Researcher: The target is a bacterial LexA repressor DNA-binding domain-containing protein, with this sequence: MKAYKDQRYTRKQGQYLAFIYYYMKINKMAPSESDMAKYFEVASSTVHGMVRELKAKKLIKSEAGKARSIQLMISRDELPDLE

The starting binder is a nanobody, numbered sequentially along its chain: QVQLQESGGGLVQPGSSLRLSCAASGFLIIFLGRHWVRQAPGKGPEWVSIIPLVDGTTNYATSVKGRFSISRDNPSKTLYLQMNSLRPEDSAVYYCARSGPLRRRGTQGQPVLEYRGQGTQVTVSS

The predicted pose of the binder on its target:
Amino acid sequence: MKAYKDQRYTRKQGQYLAFIYYYMKINKMAPSESDMAKYFEVASSTVHGMVRELKAKKLIKSEAGKARSIQLMISRDELPDLE
Amino acid sequence: QVQLQESGGGLVQPGSSLRLSCAASGFLIIFLGRHWVRQAPGKGPEWVSIIPLVDGTTNYATSVKGRFSISRDNPSKTLYLQMNSLRPEDSAVYYCARSGPLRRRGTQGQPVLEYRGQGTQVTVSS
């Protein structure tokens, strides 16, 4: 496991951020919460909770009720590798 | 759960070529099916190749470098392994594999690769 010392986020949070980055880079749109649930193999409620945590930390922003509206608020240089 | 489906194996003579395919539903093959591994009878799994998501280079096990080529066709959502100059020691069941997100790690912190398909048999008989 890669150490996340001196990071604004936990290992789990970092993996969500990395997935959002690469998904957008490849697909030219933000992932939905369903896309994240499928990738991480967790319940949609788990993804929703994670999205709320990332928003509270100001690591992402999104528009309520608008699908695929996630925007990263941190730069590529601050992101971990996708594991 | 996402399923990965390998195909393209067969029985061939040494020196032959085969192209293996790996597919999954939707976008996930691009993120999940980035590795090829193989397993011969009575042996542990052997990593074969990886394709990077965007930036970086493909990489290969020393035993196949120069003979095998991994690729991905994003429109068809298909991962490929082109195998040239096949040898009897290449005989194995071939799997496309994922590094599991936030999944089990080996004893040295490396990702443990997970297989989700039945694999495709490659047999190279002299």
């Amino acid at each position: 496991m890669k150490a996340y010392k001196d990071q604004r986020y936990t290992r789990k949070q970092g993996q969500y951020l990395a997935f959002i980055y690469y998904y957008m880079k490849i697909n030219k749109m933000a992932p939905s919460e369903s896309d994240m649930a499928k990738y991480f193999e967790v319940a949609s409620s788990t993804v929703h909770g994670m999205v709320r945590e990332l928003k509270a930390k100001k690591l992402i922003k999104s528009e309520a009720g608008k699908a695929r509206s996630i925007q990263l608020m941190i730069s590529r240089d601050e992101l971990p590798d996708l594991e | 759960q996402v399923q990965l489906q390998e195909s393209g194996g067969g029985l061939v003579q040494p020196g032959s070529s085969l192209r293996l395919s790996c597919a999954a539903s939707g976008f996930l093959i691009i993120f999940l099916g980035r590795h090829w591994v193989r397993q011969a009878p009575g042996k542990g799994p052997e990593w074969v190749s990886i394709i990077p998501l965007v930036d970086g280079t493909t990489n290969y096990a020393t035993s196949v470098k120069g003979r095998f080529s991994i690729s991905r066709d994003n429109p068809s959502k298909t991962l490929y392994l082109q195998m040239n100059s096949l040898r009897p020691e290449d005989s194995a069941v071939y799997y496309c594999a994922r590094s599991g997100p936030l999944r089990r790690r080996g004893t040295q912190g490396q990702p443990v690769l997970e297989y989700r398909g039945q694999g495709t048999q490659v047999t190279v008989s002299s």

How does it sit on the target?

Modeller: The complexes are computed models, so structures and binding outcomes alike are predictions, not measurements. The site is mostly helical. In the binder's CDR1, Phe31 lies against target Phe19, Tyr22, Tyr23, Ile26, Tyr39 and Leu82, a hydrophobic patch that CDR2 also touches. In CDR3, Pro101 and Leu102 meet target Phe40, while Arg98 and Arg103 form salt bridges with target Glu41.

Researcher: How would you describe the impact of Phe27→Ile on binding?

Modeller: Negligible, the prediction says. In CDR1, Phe27 rests against target Phe19, Tyr23 and Asp35. The isoleucine cannot be placed reliably, but the outcome suggests the ring is dispensable. The starting design remains the current lead.

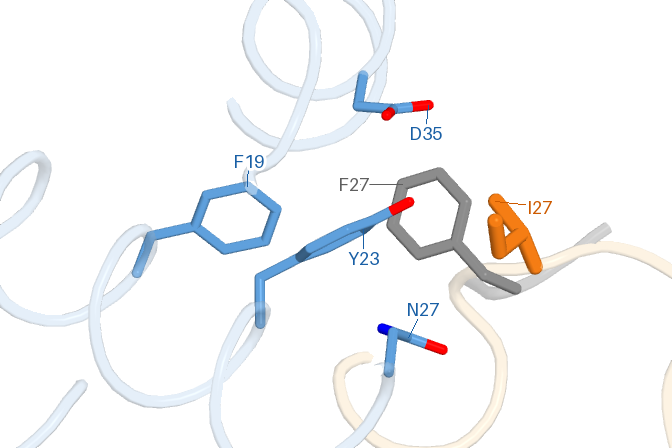
Phe27→Ile, with the old side chain gray, the new one orange, and target Phe19, Tyr23, Asn27 and Asp35 blue. Dashes in these pictures mark polar contacts in a single prediction; the discussion ignores those that don't recur across predictions.

Researcher: Does the variant with Phe31→Met and Arg105→Lys lose affinity?

Modeller: No, predicted affinity is preserved. Methionine could plausibly cover the hydrophobic patch under Phe31, and lysine keeps the CDR3 positive charge that sat near target Arg11. Neither has a dependable modelled position, and neither is carried forward from this step.

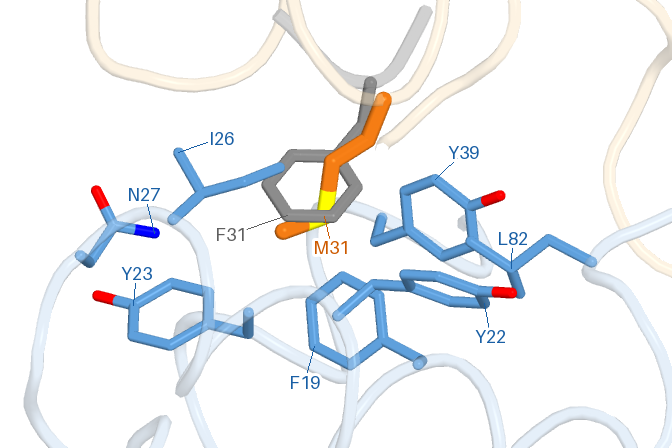
Phe31→Met among target Phe19, Tyr22, Tyr23, Ile26 and Tyr39.

Researcher: Should Arg103→Leu go into the affinity-maturation round?

Modeller: It is optional, with predicted binding unaffected, and it stays out. Leucine's placement is uncertain, but it cannot reproduce the arginine's salt bridge to target Glu41. That bridge may be expendable because binder Arg98 and Arg116 pair with the same glutamate.

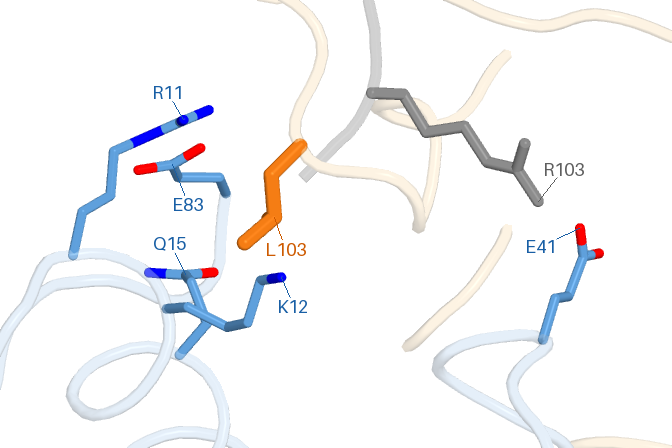
Arg103→Leu near target Arg11, Gln15, Glu41 and Glu83.

Researcher: What impact does Phe27→His have?

Modeller: Next to none is predicted. Histidine stays against target Tyr23, gives up Phe19 and uses its polar ring to hydrogen-bond with Asp35. Elsewhere, binder Leu28 gains target Tyr23 and binder Pro101 gains Glu41, while binder Arg103 loses its salt bridge. These exchanges may cancel, and the current lead stands.

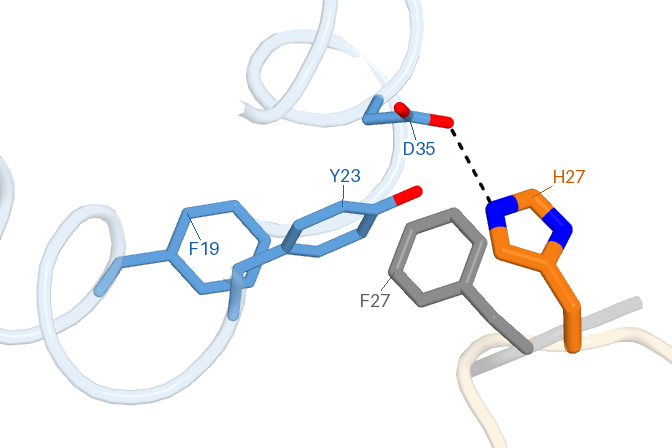
Phe27→His beside target Phe19, Tyr23 and Asp35.

Researcher: Does Arg105→Lys alone cost affinity?

Modeller: No, affinity is expected to hold. Arg105 sits close to the similarly charged target Arg11. Where the lysine settles is unclear, but it is also positive, so any repulsion could persist. The arginine stays.

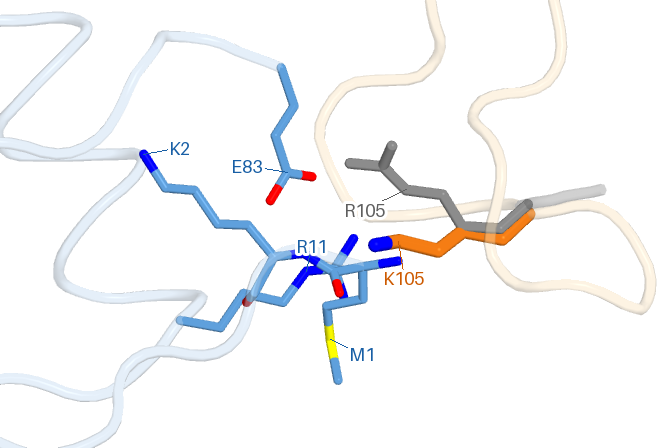
Arg105→Lys laid onto the earlier design's pose, near target Arg11 and Glu83.

Researcher: Do Leu53→Ile and Arg98→Lys belong in the maturation round?

Modeller: They are optional, as computed binding is much the same, and they are left out. In CDR2, Leu53 touches target Tyr22 and Ile26. Binder Arg98 bridges to target Glu41 and hydrogen-bonds to the backbone of Tyr39. Neither replacement is placed with confidence, though keeping a hydrophobic side chain and a positive charge may suffice.

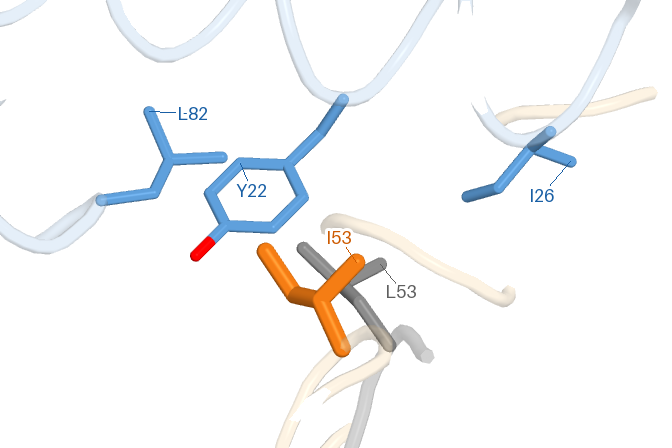
Leu53→Ile beside target Tyr22, Ile26 and Leu82.

Researcher: How do Pro101→Arg and Leu102→Phe together affect binding?

Modeller: Negligibly, by prediction. Pro101 lies on target Tyr39 and Phe40, and Leu102 on target Arg11, Lys12, Gln15 and Phe40. The larger replacements have no reliable geometry, so contacts cannot explain this tolerance. Neither is kept.

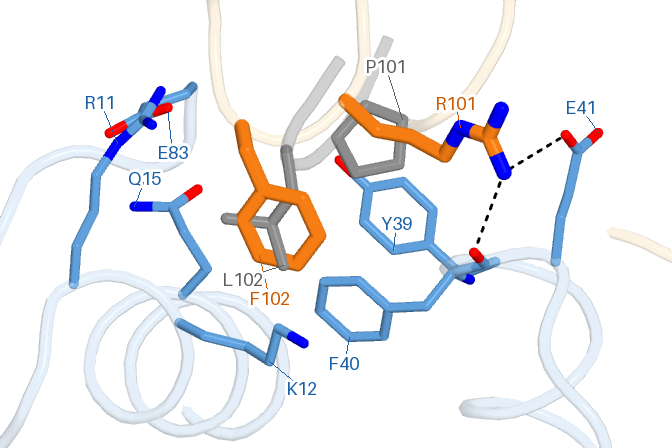
Pro101→Arg and Leu102→Phe with target Arg11, Gln15, Tyr39 and Phe40.

Researcher: Is affinity lost with Phe31→Leu and Val54→Glu?

Modeller: No, modelled affinity is preserved. The smaller Leu31 keeps much of the hydrophobic patch but misses target Tyr23 and Leu82. In CDR2, Val54 rests on target Tyr22, Lys25 and Ile26, whereas glutamate hydrogen-bonds to Tyr22 and forms salt bridges with target Lys25 and Arg76. Polar gains may offset lost packing, but this step cannot separate them. The current lead is unchanged.

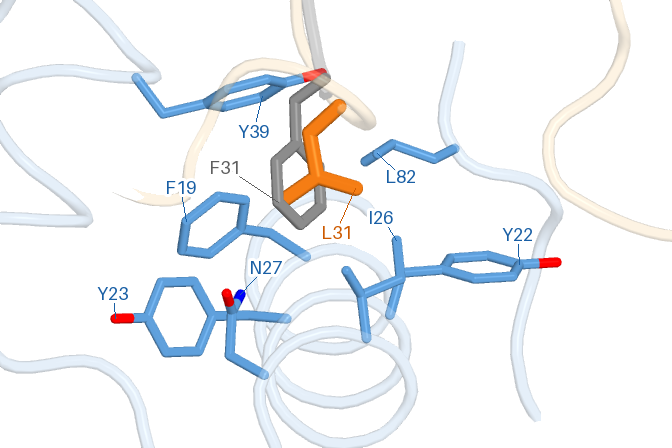
Phe31→Leu among target Phe19, Tyr22, Tyr23, Tyr39 and Leu82.

Researcher: Should Asp55→Asn and Pro101→Tyr go forward?

Modeller: Predicted binding is unaffected, so they are optional and are not taken up. Neutralising Asp55 in CDR2 removes its salt bridge to target Lys25. Tyr101 leaves target Tyr39 and Phe40 for Arg11, Gln15 and Glu83, hydrogen-bonding to Arg11. The new contacts perhaps just repay the old ones.

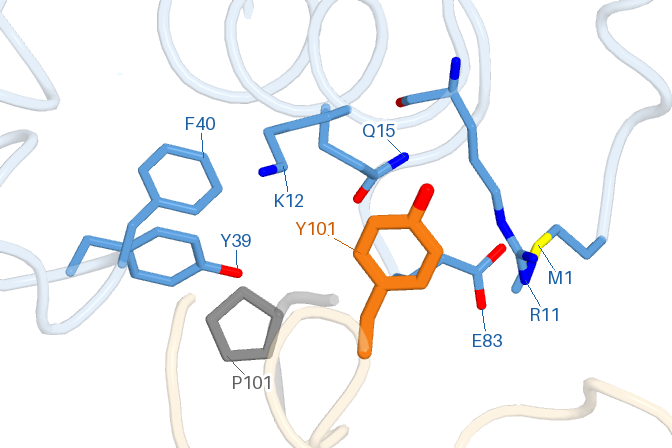
Pro101→Tyr with target Arg11, Gln15, Tyr39, Phe40 and Glu83.

Researcher: How would you describe the impact of Leu28→Val?

Modeller: Most likely negligible, going by the prediction. In CDR1, Leu28 leans on target Lys38 and Tyr39. The shorter valine's position is unresolved, but leucine's full reach seems unnecessary here. Leucine remains.

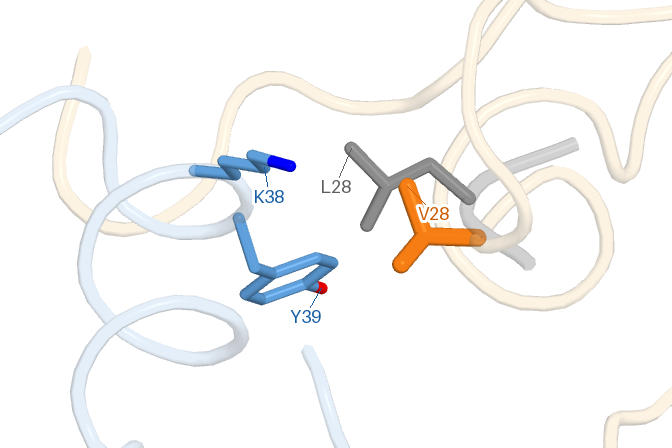
Leu28→Val beside target Lys38 and Tyr39.

Researcher: Does the Leu53→Pro variant lose affinity?

Modeller: No, it gains predicted affinity and becomes the current lead. Leucine touches target Tyr22 and Ile26, while proline meets target Leu82. Binder Leu28 also picks up target Phe19, although binder Phe27 leaves Tyr23 and binder Arg103 loses its bridge to Glu41. Proline restricts the backbone, so it may shape CDR2 for a better overall seating.

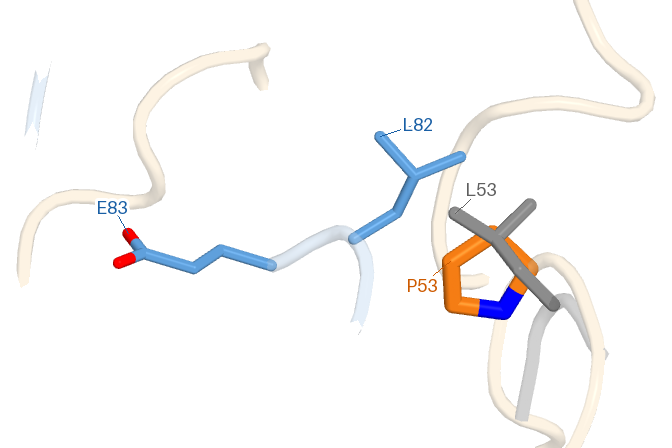
Leu53→Pro near target Leu82 and Glu83, with the old binder laid onto the new pose.

Researcher: Should Ile30→Phe and Leu32→Tyr go into the maturation round?

Modeller: Yes, they are predicted to boost binding, and both join the current lead. These CDR1 positions keep their partners, with 30 on target Ile26 and 32 on target Tyr39, while binder Leu28 loses Tyr39. An aromatic ring may fit that tyrosine better than leucine does, but neither substitution can be credited alone.

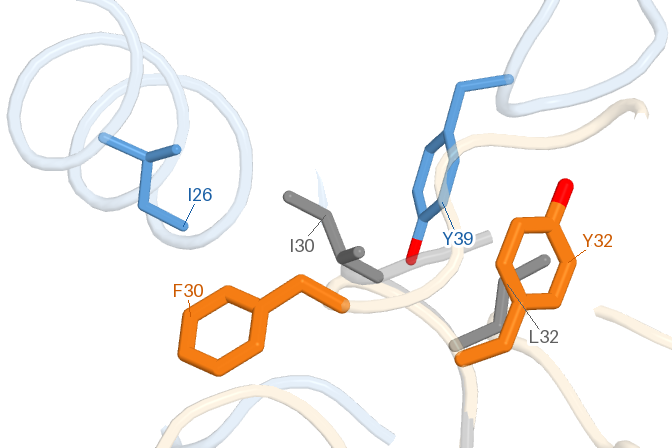
Ile30→Phe and Leu32→Tyr with target Ile26 and Tyr39.

Researcher: What is the impact of Asp55→Gly with Leu102→Phe?

Modeller: Negative, by prediction, so both are dropped. In the current lead, Asp55 hydrogen-bonds to target Tyr22 and bridges to Arg76, despite the nearby negative Asp81. Glycine gives up those bonds. Phe102 keeps leucine's contacts with target Lys12, Gln15 and Phe40 and adds a backbone hydrogen bond to Arg11. That makes the glycine the likelier cause, though it is not isolated.

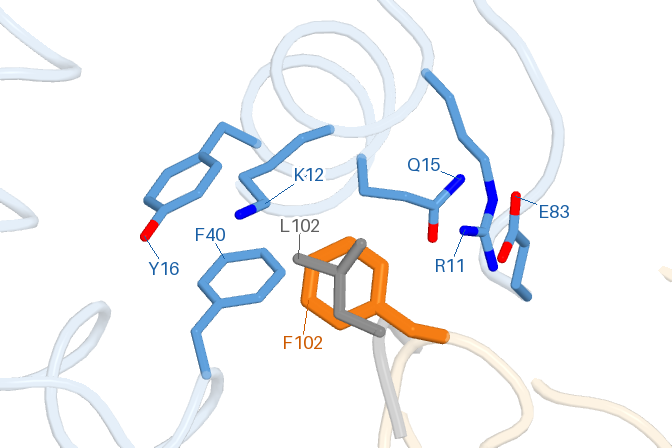
Leu102→Phe beside target Arg11, Lys12, Gln15 and Phe40.

Researcher: Do Gly100→Ala and Arg105→His cost affinity?

Modeller: Yes, the predicted loss is large, and neither is kept. In CDR3, Gly100 only grazes target Glu83 and Arg105 now has no steady partner, so their contacts explain little. Neither replacement can be located reliably. The loop might need a backbone shape that glycine permits, but the histidine could also be responsible.

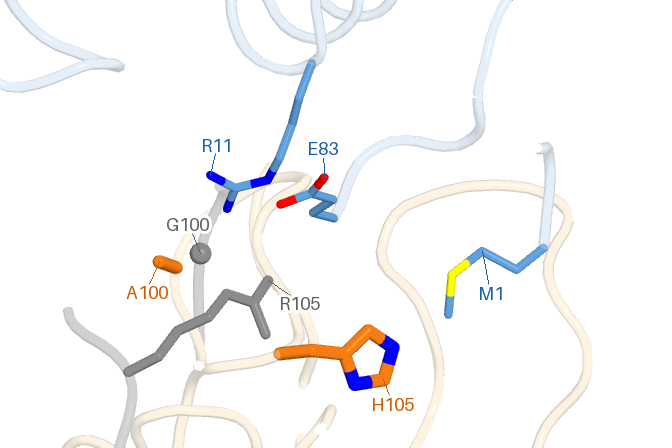
Gly100→Ala and Arg105→His laid onto the earlier design's pose, near target Met1, Arg11 and Glu83.

Researcher: Does Phe31→Ser belong in the maturation round?

Modeller: No, it is expected to undermine binding severely. Phe31 covers the target's hydrophobic patch and now also makes a backbone hydrogen bond to target Tyr39. Serine's placement is uncertain, but so small and polar a side chain presumably leaves bare a surface that leucine or methionine can still cover.

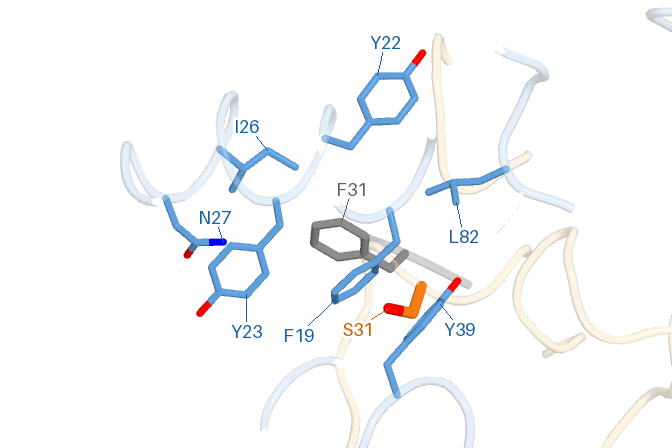
Phe31→Ser laid onto the earlier design's pose, among target Phe19, Tyr22, Tyr23 and Tyr39.

Researcher: How does Pro101→Asn affect binding?

Modeller: Very negatively in the prediction, so proline stays. It sits against target Tyr39 and Phe40, which asparagine hardly reaches. Lost packing is a plausible cause. Proline itself may not be essential, since the longer arginine and tyrosine are tolerated in paired substitutions on the starting design.

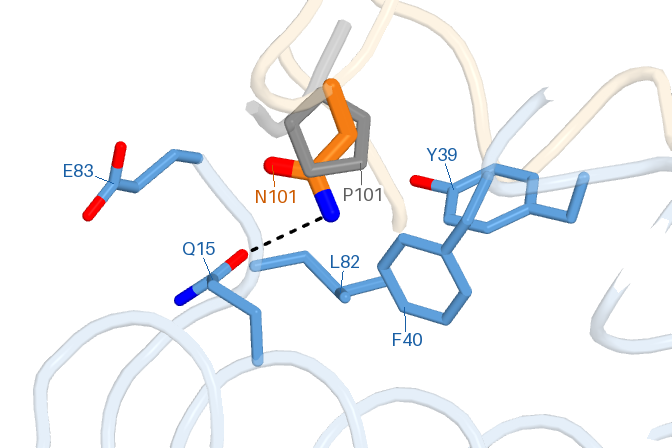
Pro101→Asn near target Gln15, Tyr39 and Phe40.

Researcher: Does the variant with Phe30→Ser and Phe31→Met lose affinity?

Modeller: No, computed affinity rises, and it becomes the current lead. Ser30 largely lets go of target Ile26, while Met31 retains the whole hydrophobic patch and the backbone hydrogen bond. Binder Leu28 gains target Tyr23, binder Pro101 moves from target Tyr39 and Phe40 to Glu41, and binder Arg103 hydrogen-bonds to that glutamate's backbone. A flexible methionine beside a smaller neighbour may let the loops settle better. Methionine brings no gain in its earlier pairing, so the credit goes to this pair in this setting.

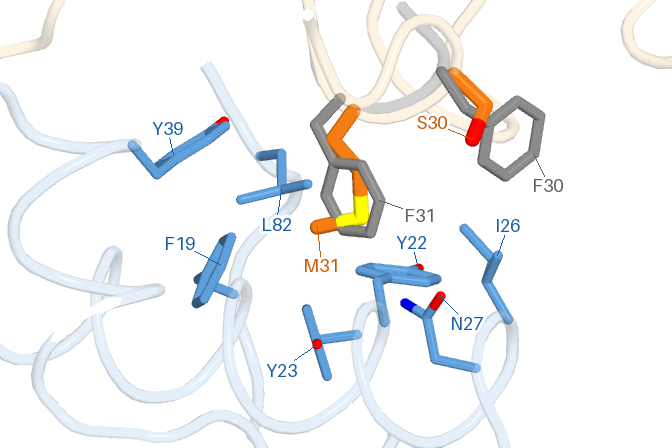
Phe30→Ser and Phe31→Met with target Phe19, Tyr22, Tyr23, Ile26 and Tyr39.

Researcher: Should Leu102→Phe and Arg103→Phe go forward?

Modeller: No, predicted binding falls sharply. Leu102 lies against target Lys12 and Gln15, and Arg103 bonds to the backbone of target Glu41. Neither ring has a trustworthy position. Losing that bond or crowding adjacent rings onto a polar surface could be the cause, although each position tolerates a hydrophobic substitution in the starting design.

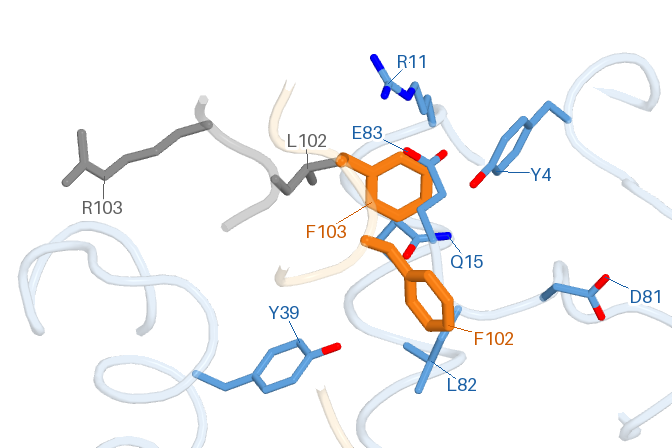
Leu102→Phe and Arg103→Phe laid onto the earlier design's pose, near target Arg11, Gln15, Tyr39 and Glu83.

Researcher: How would you describe the impact of Pro53→Leu?

Modeller: Strongly negative, according to the prediction, so proline is retained. It now rests on target Leu82 and Glu83, and the restored leucine finds no clear placement. This single reversal supports the idea that proline's shape matters more here than hydrophobic bulk.

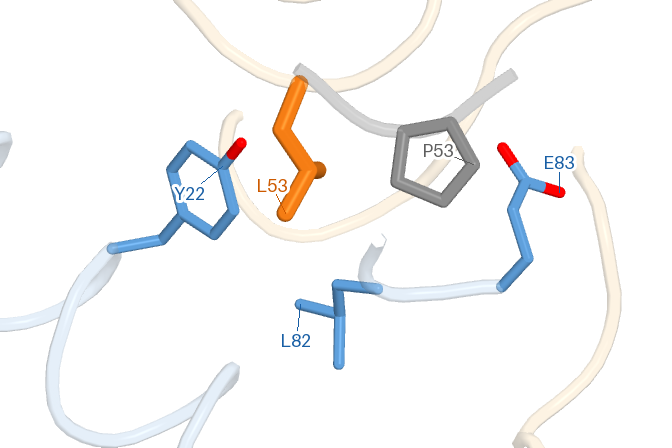
Pro53→Leu beside target Tyr22, Leu82 and Glu83.

Researcher: Which design comes out best overall?

Modeller: The one carrying Ile30→Ser, Phe31→Met, Leu32→Tyr and Leu53→Pro. It is predicted to bind far better than the start, with moderate confidence in its modelled interface. Its sequence is: QVQLQESGGGLVQPGSSLRLSCAASGFLISMYGRHWVRQAPGKGPEWVSIIPPVDGTTNYATSVKGRFSISRDNPSKTLYLQMNSLRPEDSAVYYCARSGPLRRRGTQGQPVLEYRGQGTQVTVSS

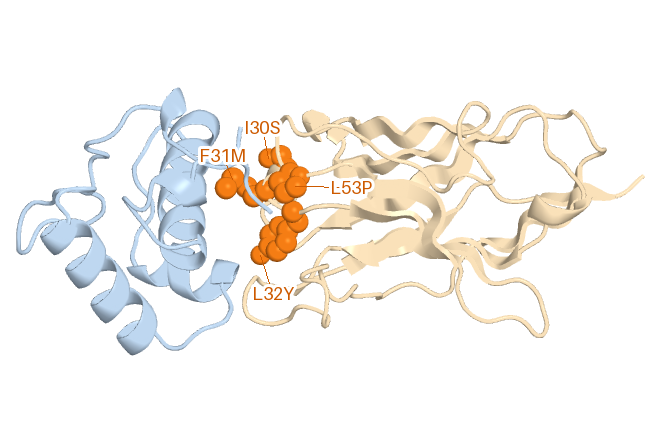
The final complex, with the target pale blue, the binder pale orange and side chains that differ from the start as orange spheres.

Researcher: So what does this target want from a binder?

Modeller: The predictions favor a sizeable hydrophobic side chain at binder position 31, covering target Phe19, Tyr22, Tyr23, Ile26, Tyr39 and Leu82. It need not be aromatic: the best combination has methionine, flanked by a small Ser30 and by Tyr32 on target Tyr39. They also favor proline at 53, against target Leu82 and Glu83. In the favored CDR3, Arg98, Pro101, Arg103 and Arg104 gather around target Glu41, and Leu102 rests on target Lys12 and Gln15. Binder positions 27 and 28 look tolerant, at least in the starting design.

The predictions argue against serine at 31, asparagine at 101 and a return to leucine at 53. They also disfavor, with evidence only as pairs, glycine at 55 with phenylalanine at 102, alanine at 100 with histidine at 105, and adjacent phenylalanines at 102 and 103.